# A nanobody against a GIY-YIG nuclease family protein

The starting design was a 125-residue nanobody, modelled against a largely helical patch on its target, a GIY-YIG nuclease family protein. All structures and effects on binding described here were computed, and none was measured.

Target sequence: MSKIDGTRRKELVAEYKQQKTTGGVYRIFNQETGKSLIKGDINLEAVENRLRFSQKINTPFTLALQQDWNLYGPDVFEVEVLEETKQGAEESLGAFKDRLKRMAELWKEKYPPQQIY

Starting nanobody: EVQLVESGGGLVQPGGSLRLSCAASGVTSSTYVMGWFRQAPGKGREFVATHRTKGNTERTNYADSVKGRFTISRDNAGNSVYLQMNSLRAEDTAVYYCLFHRRDPRDPFAPYTYWGQGTQVTVSS

The predicted pose of the binder on its target:
Amino acid sequence: MSKIDGTRRKELVAEYKQQKTTGGVYRIFNQETGKSLIKGDINLEAVENRLRFSQKINTPFTLALQQDWNLYGPDVFEVEVLEETKQGAEESLGAFKDRLKRMAELWKEKYPPQQIY
Amino acid sequence: EVQLVESGGGLVQPGGSLRLSCAASGVTSSTYVMGWFRQAPGKGREFVATHRTKGNTERTNYADSVKGRFTISRDNAGNSVYLQMNSLRAEDTAVYYCLFHRRDPRDPFAPYTYWGQGTQVTVSS
Repeated sequence: MSKIDGTRRKELVAEYKQQKTTGGVYRIFNQETGKSLIKGDINLEAVENRLRFSQKINTPFTLALQQDWNLYGPDVFEVEVLEETKQGAEESLGAFKDRLKRMAELWKEKYPPQQIY
Repeated sequence: EVQLVESGGGLVQPGGSLRLSCAASGVTSSTYVMGWFRQAPGKGREFVATHRTKGNTERTNYADSVKGRFTISRDNAGNSVYLQMNSLRAEDTAVYYCLFHRRDPRDPFAPYTYWGQGTQVTVSS
């Protein structure tokens, strides 16, 4: 079997990444207290990278985490995917973002208010 | 219930050193965060450093502006925290507040965070 050439390899990787891009609802949570930031994002695969980068440069993932980021340090935070979904074939990006926001609000209702950032 | 007594502030020249101390009394748990915030005139309180224990290990966190110059530590036997401040600069001039933080979600009347009254650090030539 001959090797796949470099151009075709790049095309296959791009196709794979597009097929793996999934939106959804995630939480960033303090591992010692369980307190959670719950948000939607159109690309869940990128969320962990954003958290790791924020931790590396010691800048909070969002301002809502600032107090606990200071008190516990950046390494206390982890990410968990709560629900996955893909943009619909005829769903605009704006409509998808709105749907993700509503999904995140429903997830927040499952948590005590004092456990939400 | 928790009370904090700070000491060690003072006037120092740029490049000098100071060591702040904070003793906590009324502590009923072995798990808590202690640390330091500061407030310069006309500004809000700014994070400086925190120390917490996780199992048998220590976890520290520093503001970028003090990293490498300040060291937070905790005594072996008591509920005291220290801030060793080296290579002090004029911009470090502030009132330094000790903080004790403990979350107890089951007791709505217990404070999550206690503050000391502050100790003045002045860096001036």

Numbering runs sequentially along each chain and follows no antibody scheme.

The nanobody's V33 (CDR1), T50 (CDR2), L99 and H101 (CDR3) surrounded target L71. T50 also hydrogen-bonded to the backbone of target N70 and L71, and H101 to target Y72. In CDR2, R52 lay against Y72, hydrogen-bonded to its backbone and formed salt bridges with target E32 and D75, while R59 also paired with D75. Framework residues F47, N61 and Y62 met target N58, W69, N70 and G73.

Each trial mutated the best design so far, called the parent. Mutations always refer to the nanobody.

## CDR2 facing target E32 and Y72

Trial 1 combined R52W, K54Y and T113Y, and was predicted to diminish binding sharply. No reliable pose emerged. Aromatic rings replaced two positive charges near target E32, although K54 had only grazed it. T113, in CDR3, had made no lasting contact.

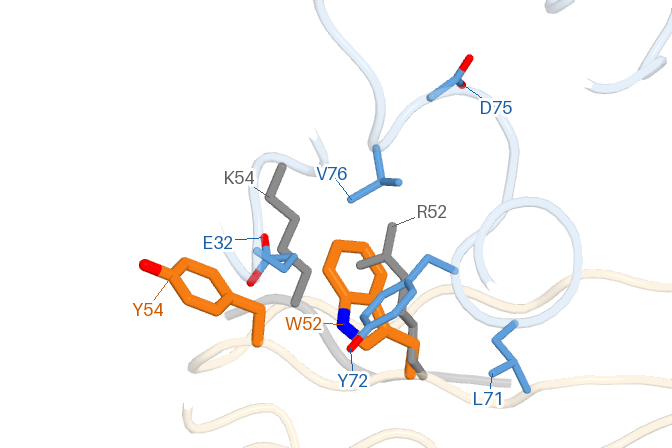
R52W and K54Y near target E32, Y72 and D75, with old side chains in gray, new ones in orange and target residues in blue. In every panel, a dashed line is a polar contact in that particular model; the discussion ignores those that don't recur across predictions.

In trial 2, T50I with R52M came out far behind in the prediction, again without a dependable pose. Both new side chains are hydrophobic, and neither can offer the hydrogen bonds or charge available to threonine and arginine.

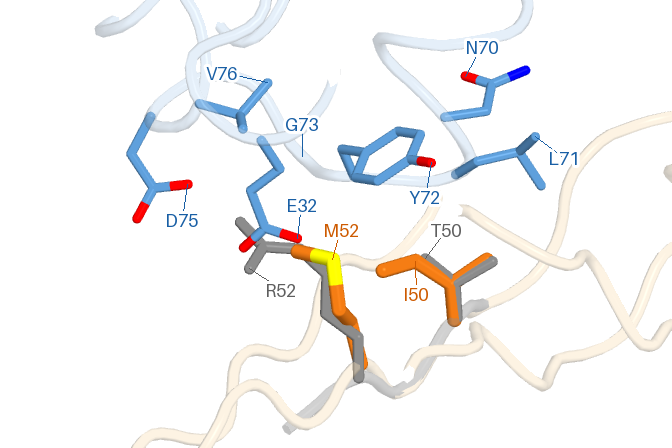
T50I and R52M overlaid on the parent's pose, near target E32, N70, L71, Y72 and D75.

Trial 3 paired R52Y with L99W and was expected to reduce affinity greatly. The variant could not be placed with confidence. Tyrosine removed the charge at 52, and tryptophan may have crowded target L71, but the two effects could not be separated.

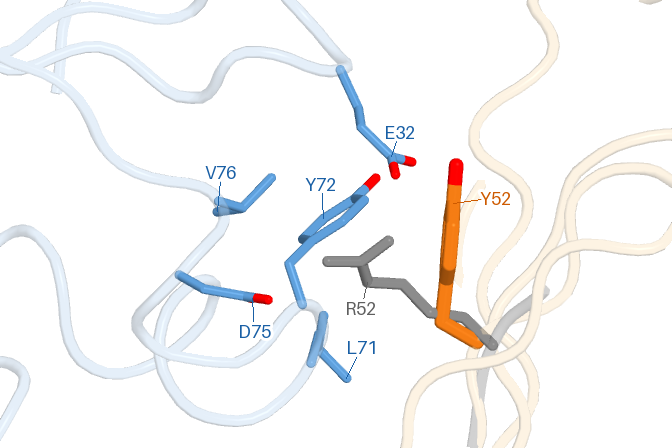
R52Y overlaid on the parent's pose, near target E32, L71, Y72 and D75.

R52G, alone in trial 4, fell far behind in the prediction and left no credible pose. This isolated the arginine's importance. Its long stem had rested on target Y72 while its charged tip reached the acidic residues, and glycine can do neither.

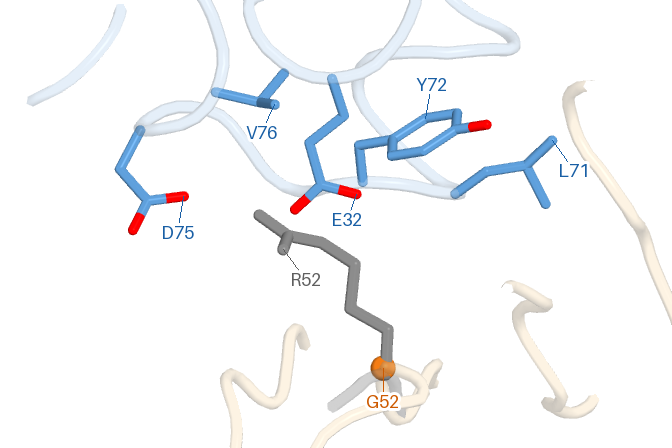
R52G overlaid on the parent's pose, near target E32, Y72 and D75.

Trial 5 introduced T50H, R52A and R103N, with a large predicted loss of binding and no settled pose. R103, in CDR3, had lacked a stable contact, and histidine added bulk beside target N70 and L71. Given trial 4, shortening R52 could have been enough.

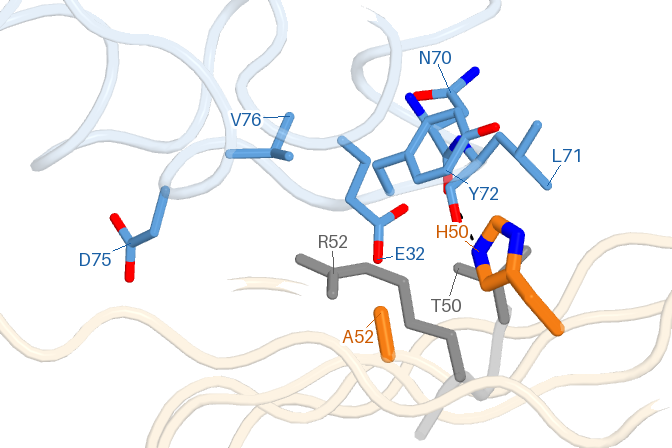
T50H and R52A near target E32, N70, L71, Y72 and D75.

## Position 55 in CDR2 and position 109 in CDR3

G55D, in trial 6, was expected to enhance affinity, and the variant became the parent. Neither glycine nor aspartate touched the target consistently. Elsewhere, nanobody F109 gained contact with target T33, and R52 lost its salt bridge to D75, suggesting that this pairing was dispensable. Aspartate may have restrained the loop, but the contacts did not explain the gain.

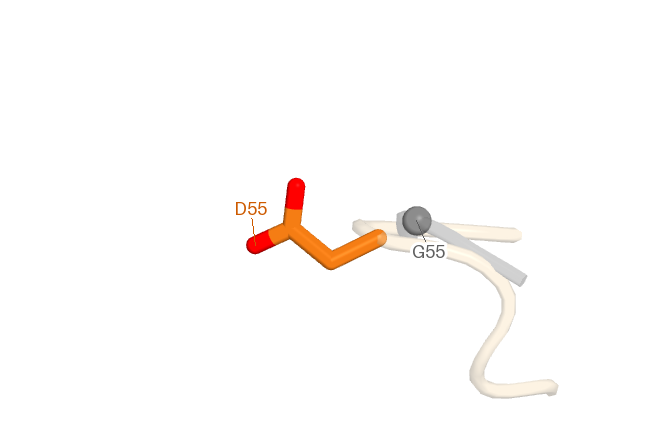
G55D, with no target residue close enough to be drawn.

Trial 7, F109A, came out level in the prediction and was not kept. The phenyl ring had rested on target T33 and Q115, whereas alanine reached neither, so those contacts apparently contributed little.

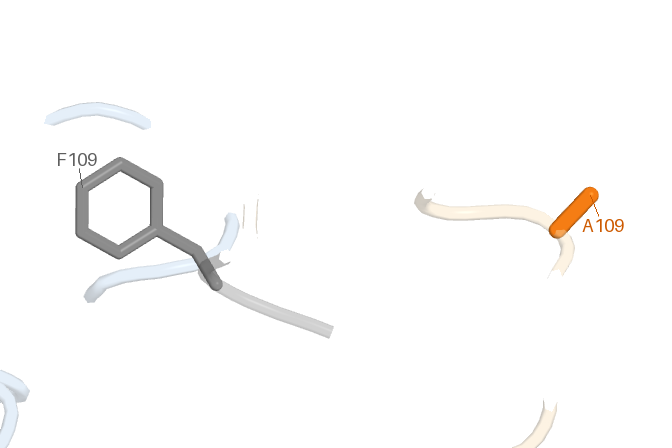
F109A with the parent overlaid on the new pose and no target residue near enough to show.

Together, K54G and F109N were predicted to diminish binding severely in trial 8. The parent's K54 had formed a salt bridge with target E32, and neither new residue held a contact. The pose shifted, and nanobody V33 left target Y72. Losing the lysine's charge was a plausible cause, although neither mutation was tested alone.

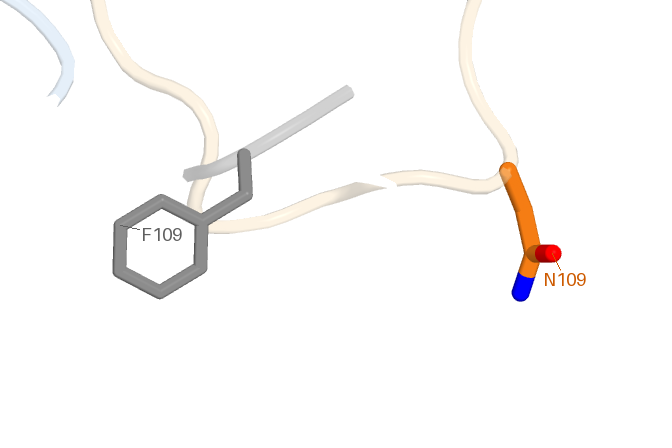
F109N with the parent overlaid on the new pose and no target residue within drawing range.

With F109H in trial 9, expected affinity was essentially unchanged, and the parent stayed. Histidine gave up the contacts with target T33 and Q115, while nanobody R103 gained a salt bridge to E32 without any net benefit.

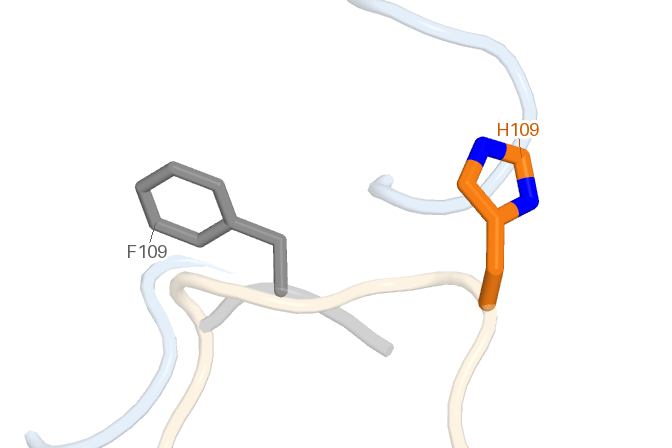
F109H with the parent overlaid on the new pose and no target residue close enough to appear.

## The surface around target L71 and Y72

Trial 10 joined V33I with R102H and came out ahead in the prediction, so both were carried forward. In the parent, V33 had touched target Y72, and the larger isoleucine reached both L71 and Y72. Position 102, in CDR3, made no persistent contact before or after. Nanobody F109 gained target P112 and Q114, while H101 lost Y72 and R103 lost a hydrogen bond to the E32 backbone. Fuller hydrophobic packing may have helped, but neither mutation could be credited individually.

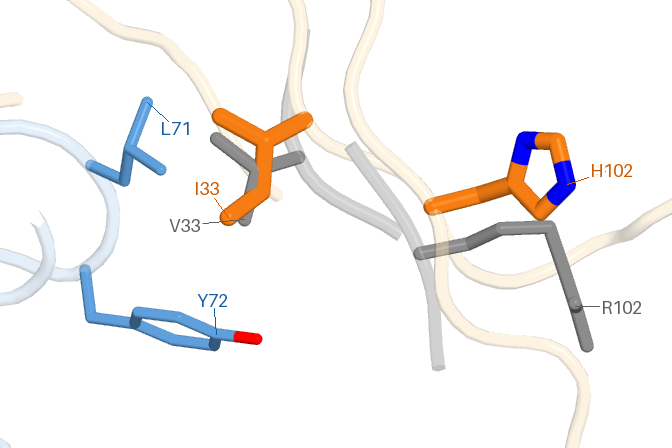
V33I and R102H with target L71 and Y72.

In trial 11, I33Y, R52K and F109Y were expected to reduce affinity sharply, and no trustworthy pose was found. Lysine kept the charge at 52 but lacks arginine's flat, hydrogen-bonding guanidinium group. Tyrosine at 33 may also have been too large beside target L71 and Y72, while at 109 it added only a hydroxyl.

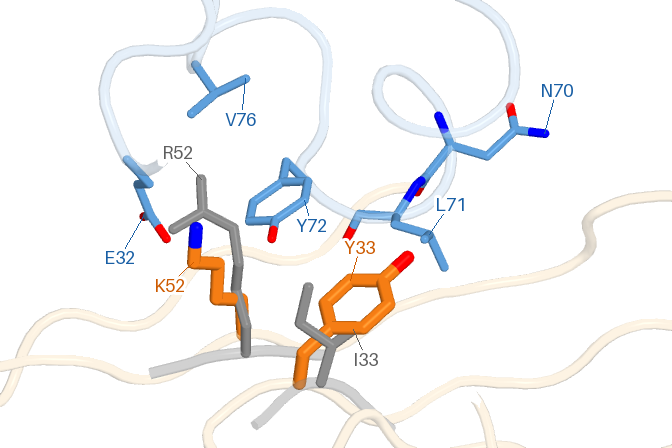
R52K and I33Y overlaid on the parent's pose, near target E32, N70, L71 and Y72.

The combination of R52Y, K54M and F109T in trial 12 came out far behind in the prediction. Many contacts nevertheless survived. Y52 still lay against target Y72 and bonded to its backbone, M54 touched E32 as lysine had, and nanobody H101 regained Y72. T109 kept target Q114 but lost P112 and Q115. The salt bridge from 52 to E32 was gone, suggesting that packing could not replace charge.

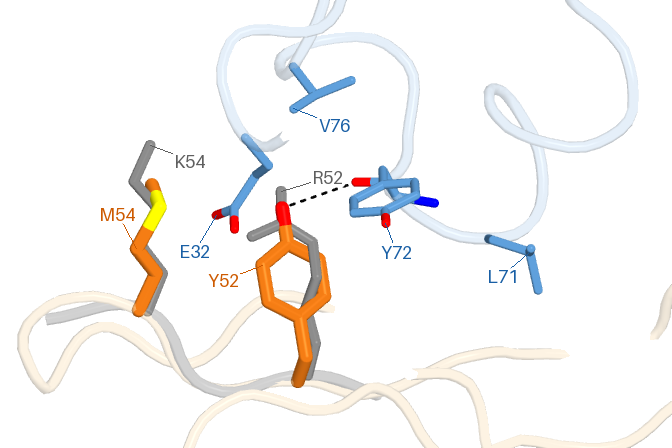
R52Y and K54M near target E32, L71, Y72 and V76.

## The outer loop positions and the interface core

T57S left predicted binding about the same in trial 13 and was not retained. This CDR2 position had no regular target contact with or without its methyl group. Nanobody Y62 lost its backbone hydrogen bond to target N58, and F109 left target P112, at no evident cost.

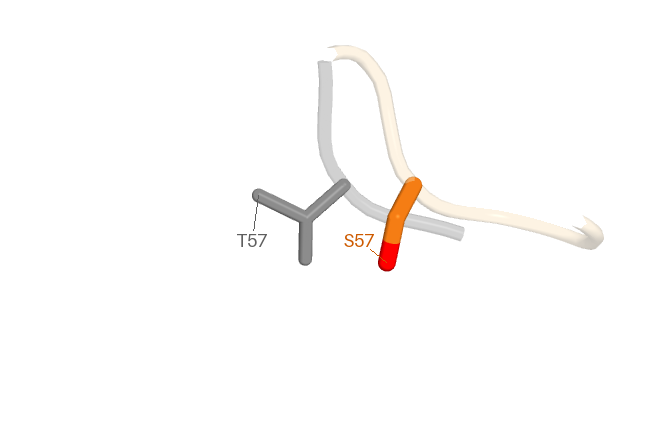
T57S, with no target residue near enough to show.

Trial 14 tested Y112N in CDR3, which drew level in the prediction and did not replace the parent. Neither side chain engaged the target steadily, and nanobody F109 again lost target P112.

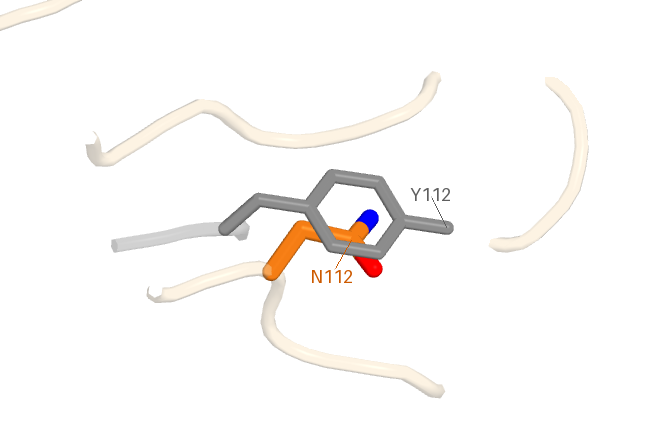
Y112N, with no target residue within drawing range.

For trial 15, I33Y, R52P and L99D were predicted to diminish binding greatly. No convincing pose remained. All three altered the core: tyrosine added bulk, proline removed the arginine's reach and charge, and aspartate put a carboxylate where leucine had met hydrophobic target L71.

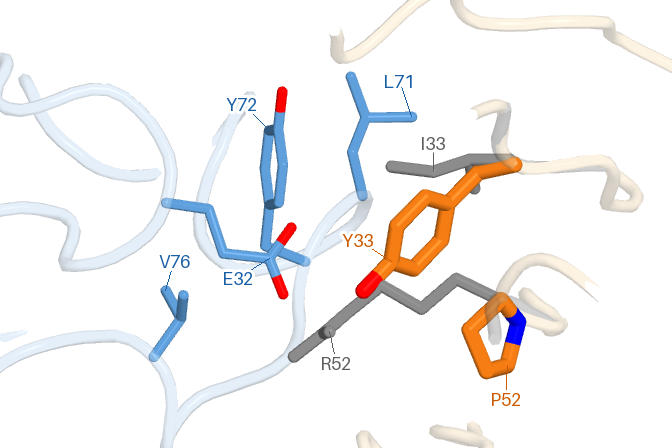
I33Y and R52P overlaid on the parent's pose, near target E32, L71, Y72 and V76.

Trial 16 brought together E58D, F109A and Y112N, which were predicted to boost binding and were kept. Nanobody positions 58 (CDR2) and 112 made no sustained contact before or after, and A109 gave up target P112, Q114 and Q115. Target N58 exchanged its hydrogen bonds with nanobody N61 and Y62 for one with framework D64. F109A and Y112N had each been neutral alone, and E58D was never isolated, so the source of the gain remained unclear.

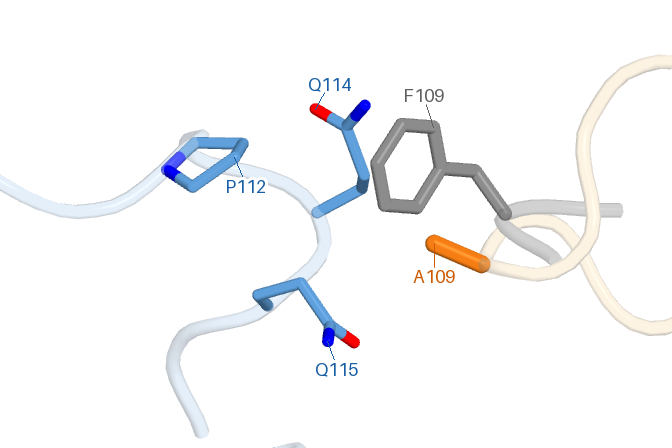
F109A with target P112, Q114 and Q115.

## What this target wants from a binder

The best design came from trial 16 and carried V33I, G55D, E58D, R102H, F109A and Y112N. It came out far ahead of the start in the prediction, although its modelled interface was only moderately certain.

Final nanobody: EVQLVESGGGLVQPGGSLRLSCAASGVTSSTYIMGWFRQAPGKGREFVATHRTKDNTDRTNYADSVKGRFTISRDNAGNSVYLQMNSLRAEDTAVYYCLFHHRDPRDPAAPNTYWGQGTQVTVSS

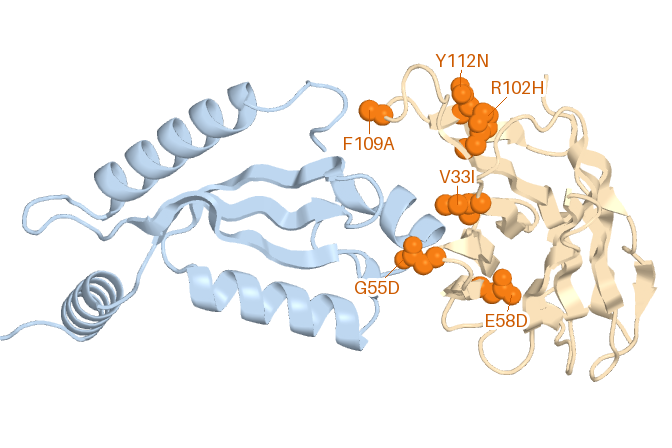
The final complex, with the target in pale blue, the nanobody in pale orange and side chains that differ from the start as orange spheres.

The predictions favored arginine at nanobody position 52, pairing with target E32 and lying against Y72. Every variant that replaced it fell far behind, although only glycine was tested alone. Less directly, they supported keeping K54 beside E32.

Around target L71, they favored the nanobody's aliphatic I33 and L99, with H101 alongside and small, polar T50 bonding to the target backbone. Framework F47 and N61 remained against target N70 and its neighbors, but were never varied. Aspartate was preferred to glycine at nanobody position 55, while 57, 109 and 112 tolerated smaller side chains.

The predictions argued against removing positive charge opposite target E32. Bulky or charged replacements at nanobody positions 33, 50 and 99 also warrant caution, though these were only ever tried alongside the loss of R52.